Engineer: What is the target?

Analyst: A MarR family transcriptional regulator from Actinomycetes, possibly just one domain of it.

Engineer: Here is its sequence: MQPHWLDEQEQLAWRSYLAASRAIEEAIQGQLQRDADIPHIYYEILVRLSEAPDRMLRMSDLAERSLSSRSRLSHAVSRLEERGWITRRASPDDGRGMLASLTEQGMAAVVKIAPGHVNAVREQIFDRLTPEQVKQLQEIGEAIVGGPVNF

And the starting 65-residue minibinder: MRKYSPRLIRKAEQFKEAAKNFYRRNRGGSREEIRYLLKPVYEIAKEDGDEEAVAALEIALEMVR

Predicted starting complex, target first:
């Protein structure tokens, strides 16, 4: 059976999405490199912990919703722990599970980086879009993921 | 004050808001708690040699004094 090839409009949309995704990631990584000398995944982990109850999440929860591979996540957590921005400990309820917690130094790092990061996100994405396009972007993302995007 | 450009004031407000948003999900966020969090942020900016961030954080710390 022949594959169901993309039509011309679908191919243009696909290529536009890939180009936009790459441009956004390059800009975000550039900002984080300049302002904090960290990869984007490190910052993502710190933000997720900063938003979590008691600034703490199970390693399995971090892995479940990671935008990166499990091996990249494991390396990132180890490097963040070496910097003193995260600590890990055994879960009180599960001796085999690990909890990751944001330290005071990690909290300060998030707050220091956040304004520049938000400005980069606005400059690369939201300042270029109409309010209607912003809403459509959310709807498109949710359709592809299959529901609301949760972190 | 002439050394406080609109850009610098805006950056100070961004640091204050980032600290305030940190507490939104975790309860808290009194002026004292925000100030407590901004102090180590200020030290990081100094260690980084980030003169604009240092200036903005000095203003932010005054805003929440």
């Amino acid at each position: 059976m022949q594959p169901h090839w993309l039509d011309e409009q679908e191919q243009l949309a696909w290529r536009s999405y890939l180009a936009a995704s790459r441009a956004i990631e390059e800009a975000i990584q550039g900002q984080l490199q300049r302002d904090a000398d960290i990869p984007h995944i490190y910052y993502e982990i710190l933000v997720r912990l900063s938003e979590a109850p008691d600034r703490m999440l199970r390693m399995s929860d971090l892995a479940e919703r990671s935008l990166s591979s499990r091996s990249r996540l494991s390396h990132a957590v180890s490097r963040l722990e070496e910097r003193g921005w995260i600590t890990r400990r055994a879960s009180p309820d599960d001796g085999r599970g690990m909890l990751a917690s944001l330290t005071e130094q990690g909290m300060a790092a998030v707050v220091k980086i956040a304004p520049g990061h938000v400005n980069a996100v606005r400059e690369q994405i939201f300042d270029r879009l109409t309010p209607e396009q912003v809403k459509q972007l959310q709807e498109i993302g949710e359709a592809i993921v299959g529901g609301p995007v949760n972190f | 004050m002439r050394k406080y450009s609109p850009r610098l004031i805006r950056k100070a407000e961004q640091f204050k808001e980032a600290a305030k948003n940190f507490y939104r999900r975790n309860r808290g966020g009194s002026r004292e708690e925000i100030r407590y969090l901004l102090k180590p942020v200020y030290e990081i900016a100094k260690e980084d040699g980030d003169e604009e961030a240092v200036a903005a954080l000095e203003i932010a710390l005054e805003m929440v004094r």

Where does it sit?

Analyst: Two binder helices lie against the target's helical stretch from Glu104 to Asn119, while the loop between them reaches toward target Glu51 and Asp54. All structures and outcomes here are computed, and none is measured.

Engineer: Suppose I introduce Phe15→Tyr and Asp50→Gln into the binder. What happens?

Analyst: Predicted binding decreases sharply. Phe15, in the first helix, rests against target Lys112 and Pro115, and loop residue Asp50 forms a salt bridge with Lys112. The variant has no reliable placement. The added hydroxyl or the lost charge could be responsible.

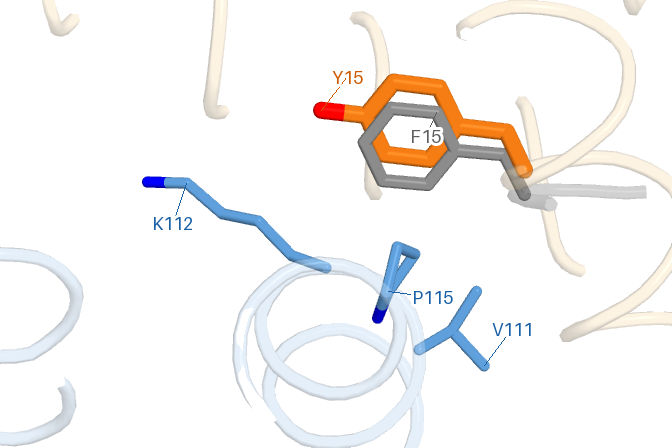
Phe15→Tyr beside target Val111, Lys112 and Pro115, with the old side chain gray, the new orange and the target's residues blue. Here and below, any dashes link polar atoms that lie close in one sampled model; the discussion ignores those that don't recur across predictions.

Engineer: What consequence do Asn26→Phe and Leu37→Trp have?

Analyst: Modelled binding becomes much weaker. Loop residue Asn26 hydrogen-bonds to the backbone of target Asp54, and Leu37, in the second helix, meets target Met107 and Val111. Phenylalanine cannot make that bond, and tryptophan may be too bulky, but the variant's position is too uncertain to tell.

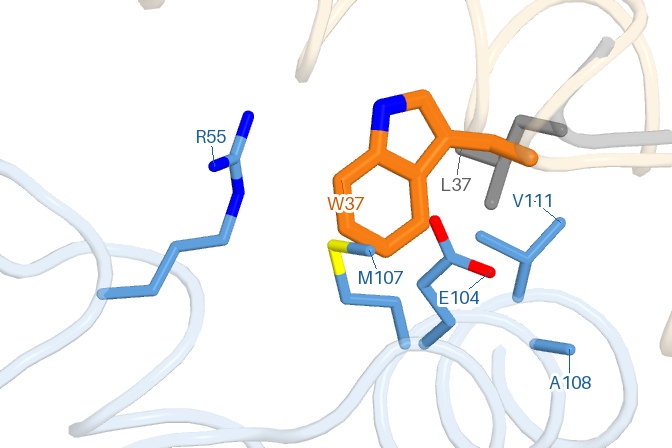
Leu37→Trp, overlaid on the parent pose, near target Met107, Ala108 and Val111.

Engineer: Does Ile44→Val push affinity up or down?

Analyst: Down, by prediction. Ile44, in the second helix, touches target Ala108 and Lys112. Valine is one carbon shorter and gives no dependable pose, so the contacts leave the drop unexplained.

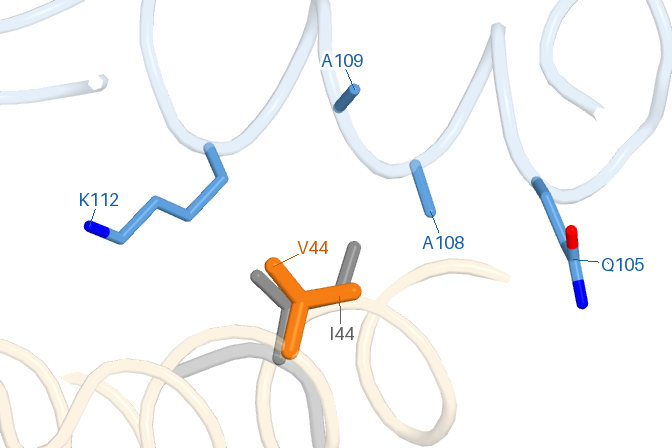
Ile44→Val near target Ala108, Ala109 and Lys112.

Engineer: What happens to binding with Pro40→Ala?

Analyst: It is predicted to increase. Pro40 sits against target Ala108, which alanine only grazes. Elsewhere, binder Phe22 gains contact with target Leu102 and Val111, and binder Arg25 forms a salt bridge with target Glu51. Removing proline may let the second helix settle differently. This variant becomes the parent sequence, which later substitutions build on.

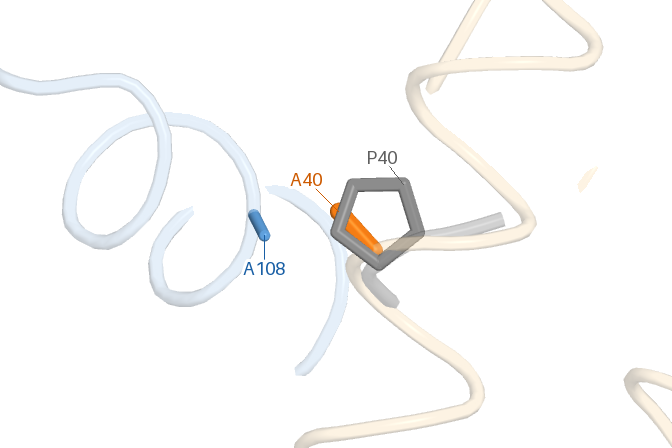
Pro40→Ala beside target Ala108.

Engineer: What follows from Ala18→Met with Phe22→Ala, both in the first helix?

Analyst: Computed binding becomes weaker. Met18 extends from target Pro115 to Val111 and Ala114. Ala22 keeps target Met107 and makes a backbone hydrogen bond to Arg55, but gives up the ring's contacts with Ser50, Leu102 and Val111. The Arg25 salt bridge also goes. Neither substitution can be blamed alone.

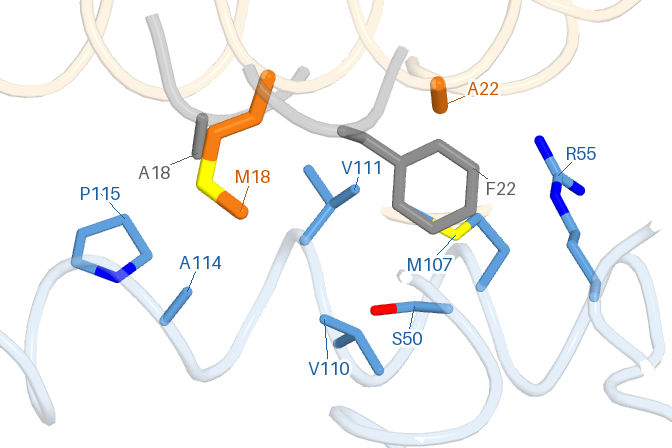
Phe22→Ala and Ala18→Met near target Arg55, Met107, Val111 and Pro115.

Engineer: Which way does Ile44→Gly move affinity?

Analyst: Neither way, the prediction suggests, so the parent sequence stays. In it, Ile44 touches target Ala108 and Ala109, whereas glycine holds no lasting contact. That side chain seems dispensable here, so lost bulk is a poor explanation for the earlier valine result.

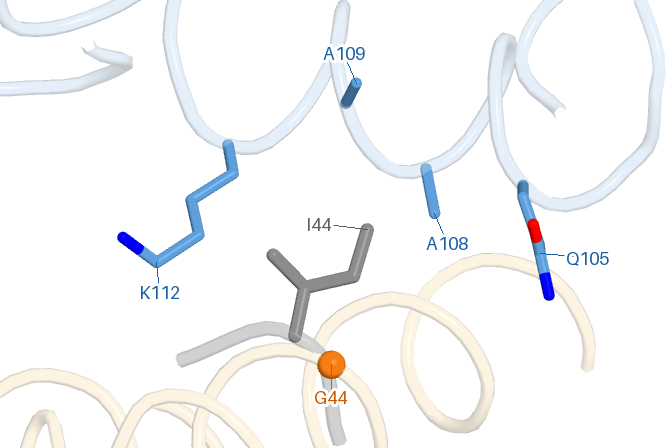
Ile44→Gly near target Ala108, Ala109 and Lys112.

Engineer: Say I introduce Val41→Lys and Asp48→Ser in the second helix. What happens?

Analyst: Predicted binding decreases greatly, leaving no trustworthy pose. Val41 nestles among target Ala108, Val111 and Lys112, while Asp48 pairs with the charge of Lys112. Plausibly, a long, positive side chain fits that largely nonpolar spot badly, though the salt bridge is removed too.

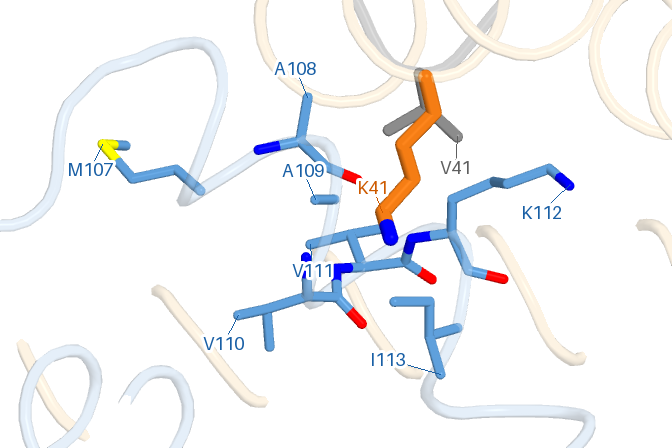
Val41→Lys, overlaid on the parent pose, near target Ala108, Val111 and Lys112.

Engineer: What consequence does Val41→Met have?

Analyst: Binding is expected to become much weaker. Methionine touches the same target residues as valine, but binder Phe22 loses target Ser50 and Leu102, and the Arg25 salt bridge breaks. Binder Asp48 gains one with target Arg83. I infer that the longer side chain shifts the whole binder.

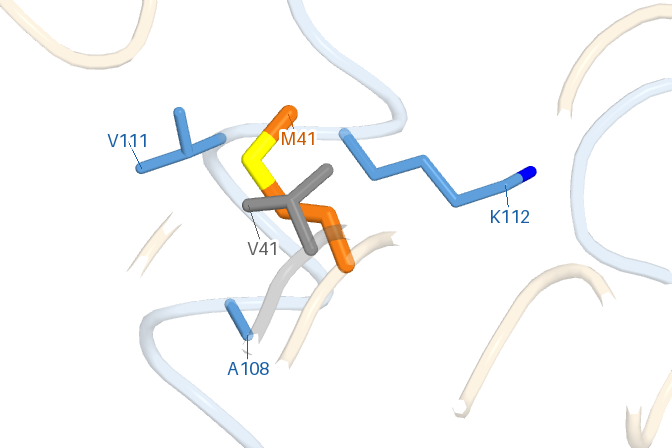
Val41→Met among target Ala108, Val111 and Lys112.

Engineer: Do Ala40→Pro and Val41→Ala send affinity up or down?

Analyst: Neither, as modelled, and the parent sequence stands. Proline regains target Ala108, and Ala41 keeps valine's partners. Binder Phe15, Ala18 and Ala19 gain contact with target Val111, while the Arg25 salt bridge is lost. A smaller residue at 41 may offset the returning proline.

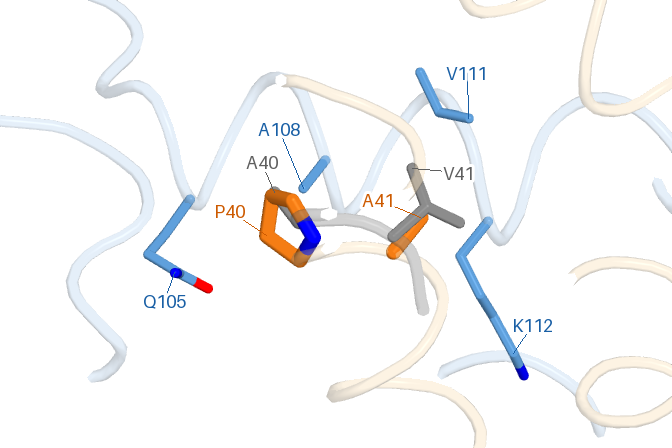
Val41→Ala and Ala40→Pro near target Ala108, Val111 and Lys112.

Engineer: What happens if I make Asp48→Tyr?

Analyst: Predicted binding stays put, so it is not kept. The salt bridge with target Lys112 gives way to contact with target Ala36 and a hydrogen bond to its backbone. That bridge appears replaceable.

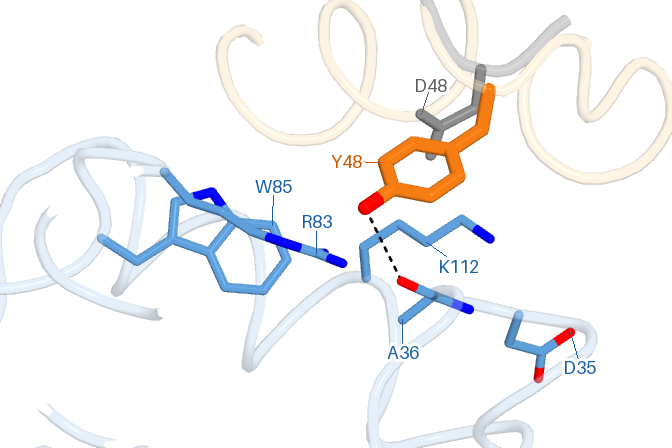
Asp48→Tyr near target Ala36, Arg83 and Lys112.

Engineer: What is the effect of Ala19→Trp with Phe22→Tyr?

Analyst: Computed binding becomes far weaker, with no convincing placement. Ala19, in the first helix, just brushes target Val111, and Phe22 lies among Ser50, Arg55, Leu102, Met107 and Val111. Both substitutions add bulk, so either could crowd the interface.

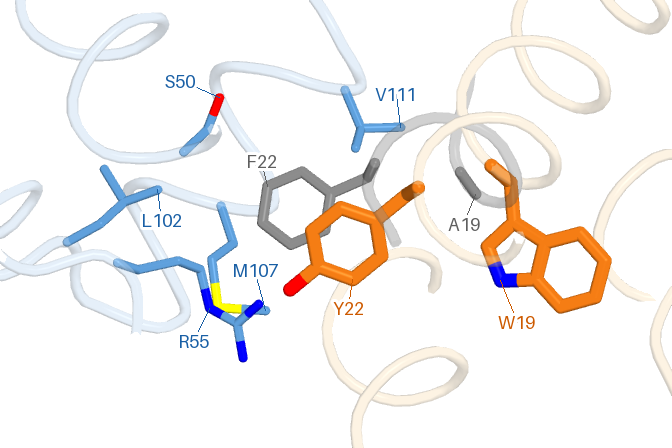
Phe22→Tyr and Ala19→Trp, overlaid on the parent pose, near target Arg55, Met107 and Val111.

Engineer: What is your view of Gln14→Thr with Ala19→His: up or down?

Analyst: Far down in the prediction, and the pose is unresolved. Gln14, in the first helix, leans on target Pro115 and hydrogen-bonds to Asn119. Threonine may be too short for that, while histidine puts a ring where only a methyl faced target Val111.

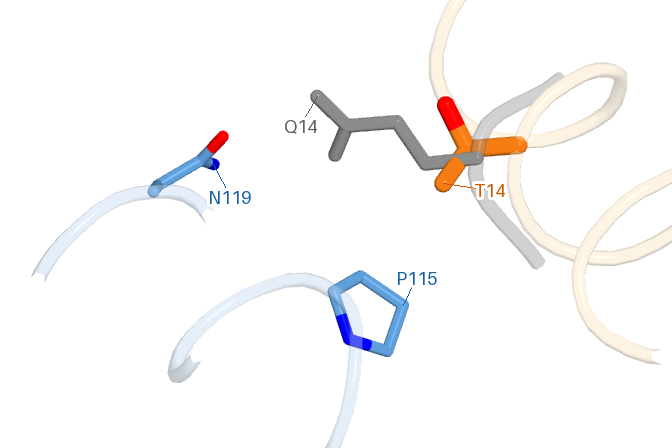
Gln14→Thr near target Pro115 and Asn119.

Engineer: And if I introduce Ala19→Phe alone?

Analyst: Predicted binding decreases steeply, again without a credible pose. This isolates position 19. Alanine's light contact with target Val111 probably leaves little spare room, which would also fit the tryptophan and histidine variants.

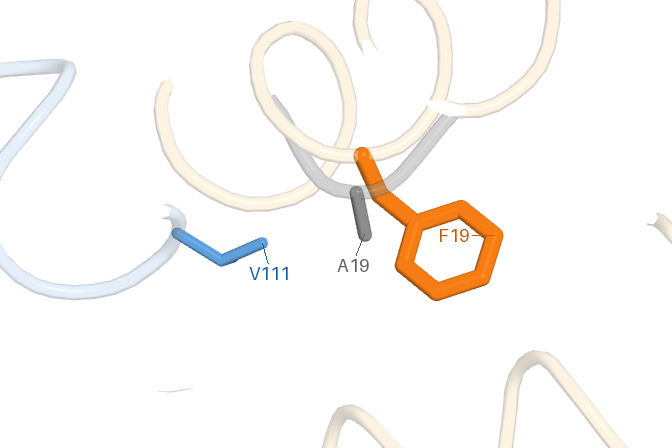
Ala19→Phe beside target Val111.

Engineer: What does Ala18→Asn do?

Analyst: Modelled binding becomes much weaker. Ala18 lies against target Pro115, and the variant cannot be placed with confidence. A larger, polar amide may be poorly accommodated on this nonpolar surface.

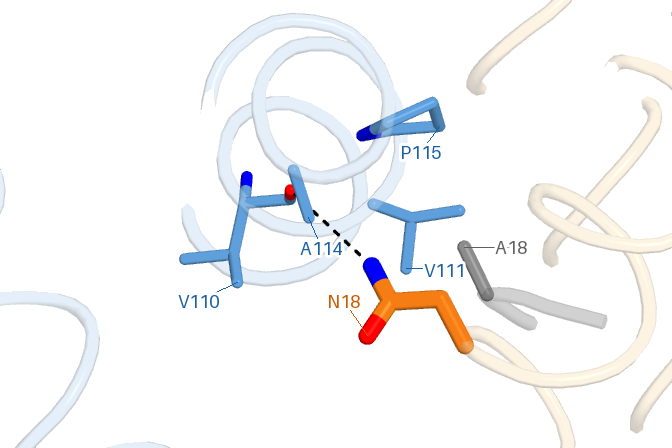
Ala18→Asn near target Val111, Ala114 and Pro115.

Engineer: Which way do Phe22→Met and Asn26→Gln push affinity?

Analyst: Strongly up, by prediction. Met22 keeps target Ser50, Met107 and Val111, trades Leu102 for Val110, and makes a backbone hydrogen bond to Arg55. Gln26 stays against Arg55, hydrogen-bonding to the backbone of target Ala52 where Asn26 used Ser50. Binder Phe15 and Ala18 gain target Val111, though the Arg25 salt bridge disappears. Flexible methionine may let the helix sit closer, but the credit belongs to the pair. This becomes the parent sequence.

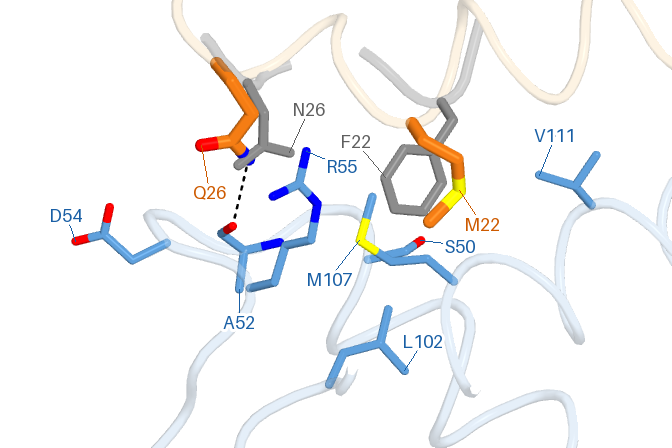
Phe22→Met and Asn26→Gln near target Ser50, Ala52, Arg55 and Met107.

Engineer: What happens with Met22→Tyr and Ala45→Ser?

Analyst: Predicted binding decreases markedly. Tyr22 hydrogen-bonds to target Arg55 but loses Val110, and binder Phe15 and Ala18 lose target Val111. In the second helix, Ser45 hardly reaches target Lys112, which alanine rests against. The ring may prop the first helix away, although serine could contribute.

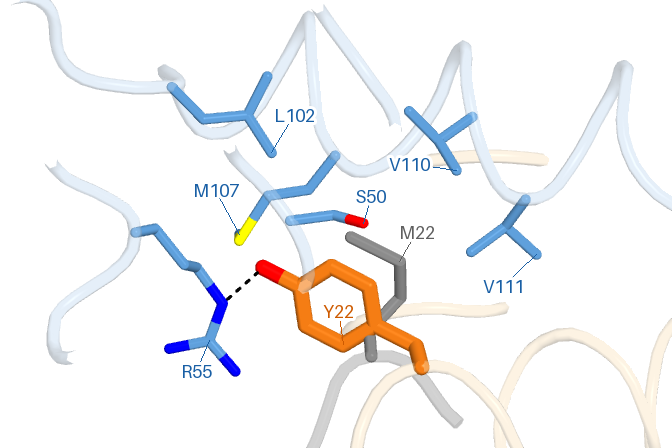
Met22→Tyr near target Arg55, Met107, Val110 and Val111.

Engineer: What consequence does Tyr36→Arg have?

Analyst: Essentially none for computed binding, so it is not carried forward. Tyr36, in the second helix, only skims target Glu104, whereas arginine forms a salt bridge with it. Binder Gln26 meanwhile loses target Ala52 and Arg55, perhaps cancelling the gain.

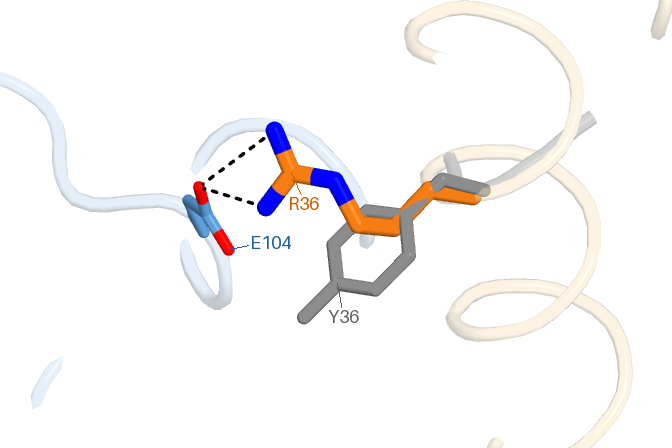
Tyr36→Arg beside target Glu104.

Engineer: Does Met22→Ala move affinity up or down?

Analyst: Neither direction, the prediction suggests. Alanine loses target Ser50, Val110 and Val111 but keeps Met107 and the backbone bond to Arg55, while binder Gln26 gains a bond to the backbone of target Ser50. Methionine's extra contacts seem unnecessary here, though the parent sequence retains it.

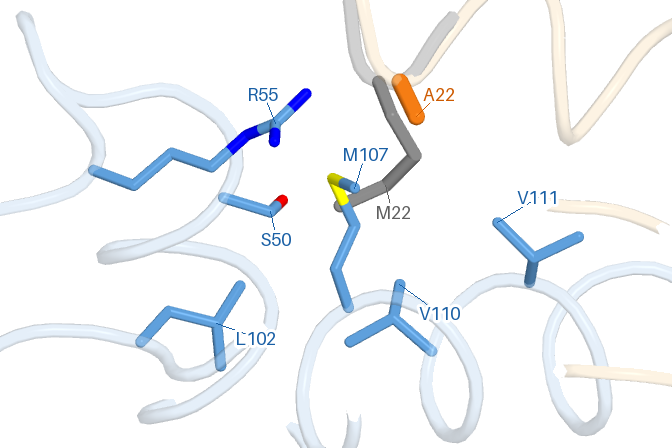
Met22→Ala near target Arg55, Met107, Val110 and Val111.

Engineer: Which design is best overall?

Analyst: The one carrying Pro40→Ala, Phe22→Met and Asn26→Gln. Its interface is confidently modelled, and it is predicted to bind far better than the start.

Its sequence is: MRKYSPRLIRKAEQFKEAAKNMYRRQRGGSREEIRYLLKAVYEIAKEDGDEEAVAALEIALEMVR

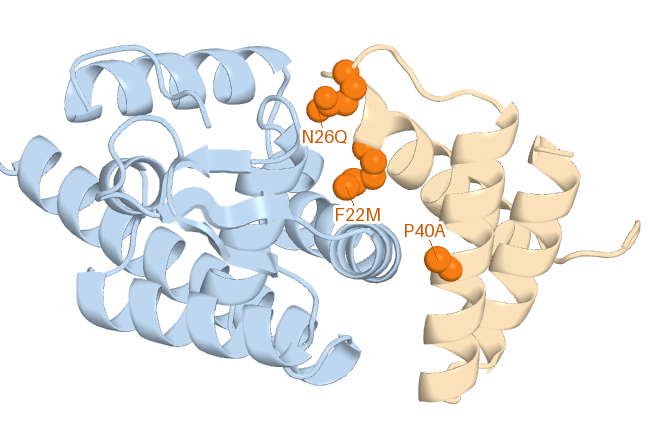
The final complex, with the target pale blue, the binder pale orange and side chains that differ from the start as orange spheres.

Engineer: So what does this target want from a binder?

Analyst: The predictions favor a close, nonpolar fit over target Met107, Ala108, Val111 and Pro115. On the binder, that means Phe15 and Leu37, alanine at 18, 19 and 40, and a compact residue such as valine at 41. Methionine or alanine suits 22 when paired with Gln26, which hydrogen-bonds to the target's backbone. Gln14 and Asp50 supply polar links to target Asn119 and Lys112, though neither is changed in isolation. Binder positions 36 and 48 look more forgiving, and an added salt bridge does not guarantee a gain.

The predictions argue against rings at 19, asparagine at 18 and long side chains at 41. Tyrosine at 22 is suspect too, although it appears only alongside other substitutions.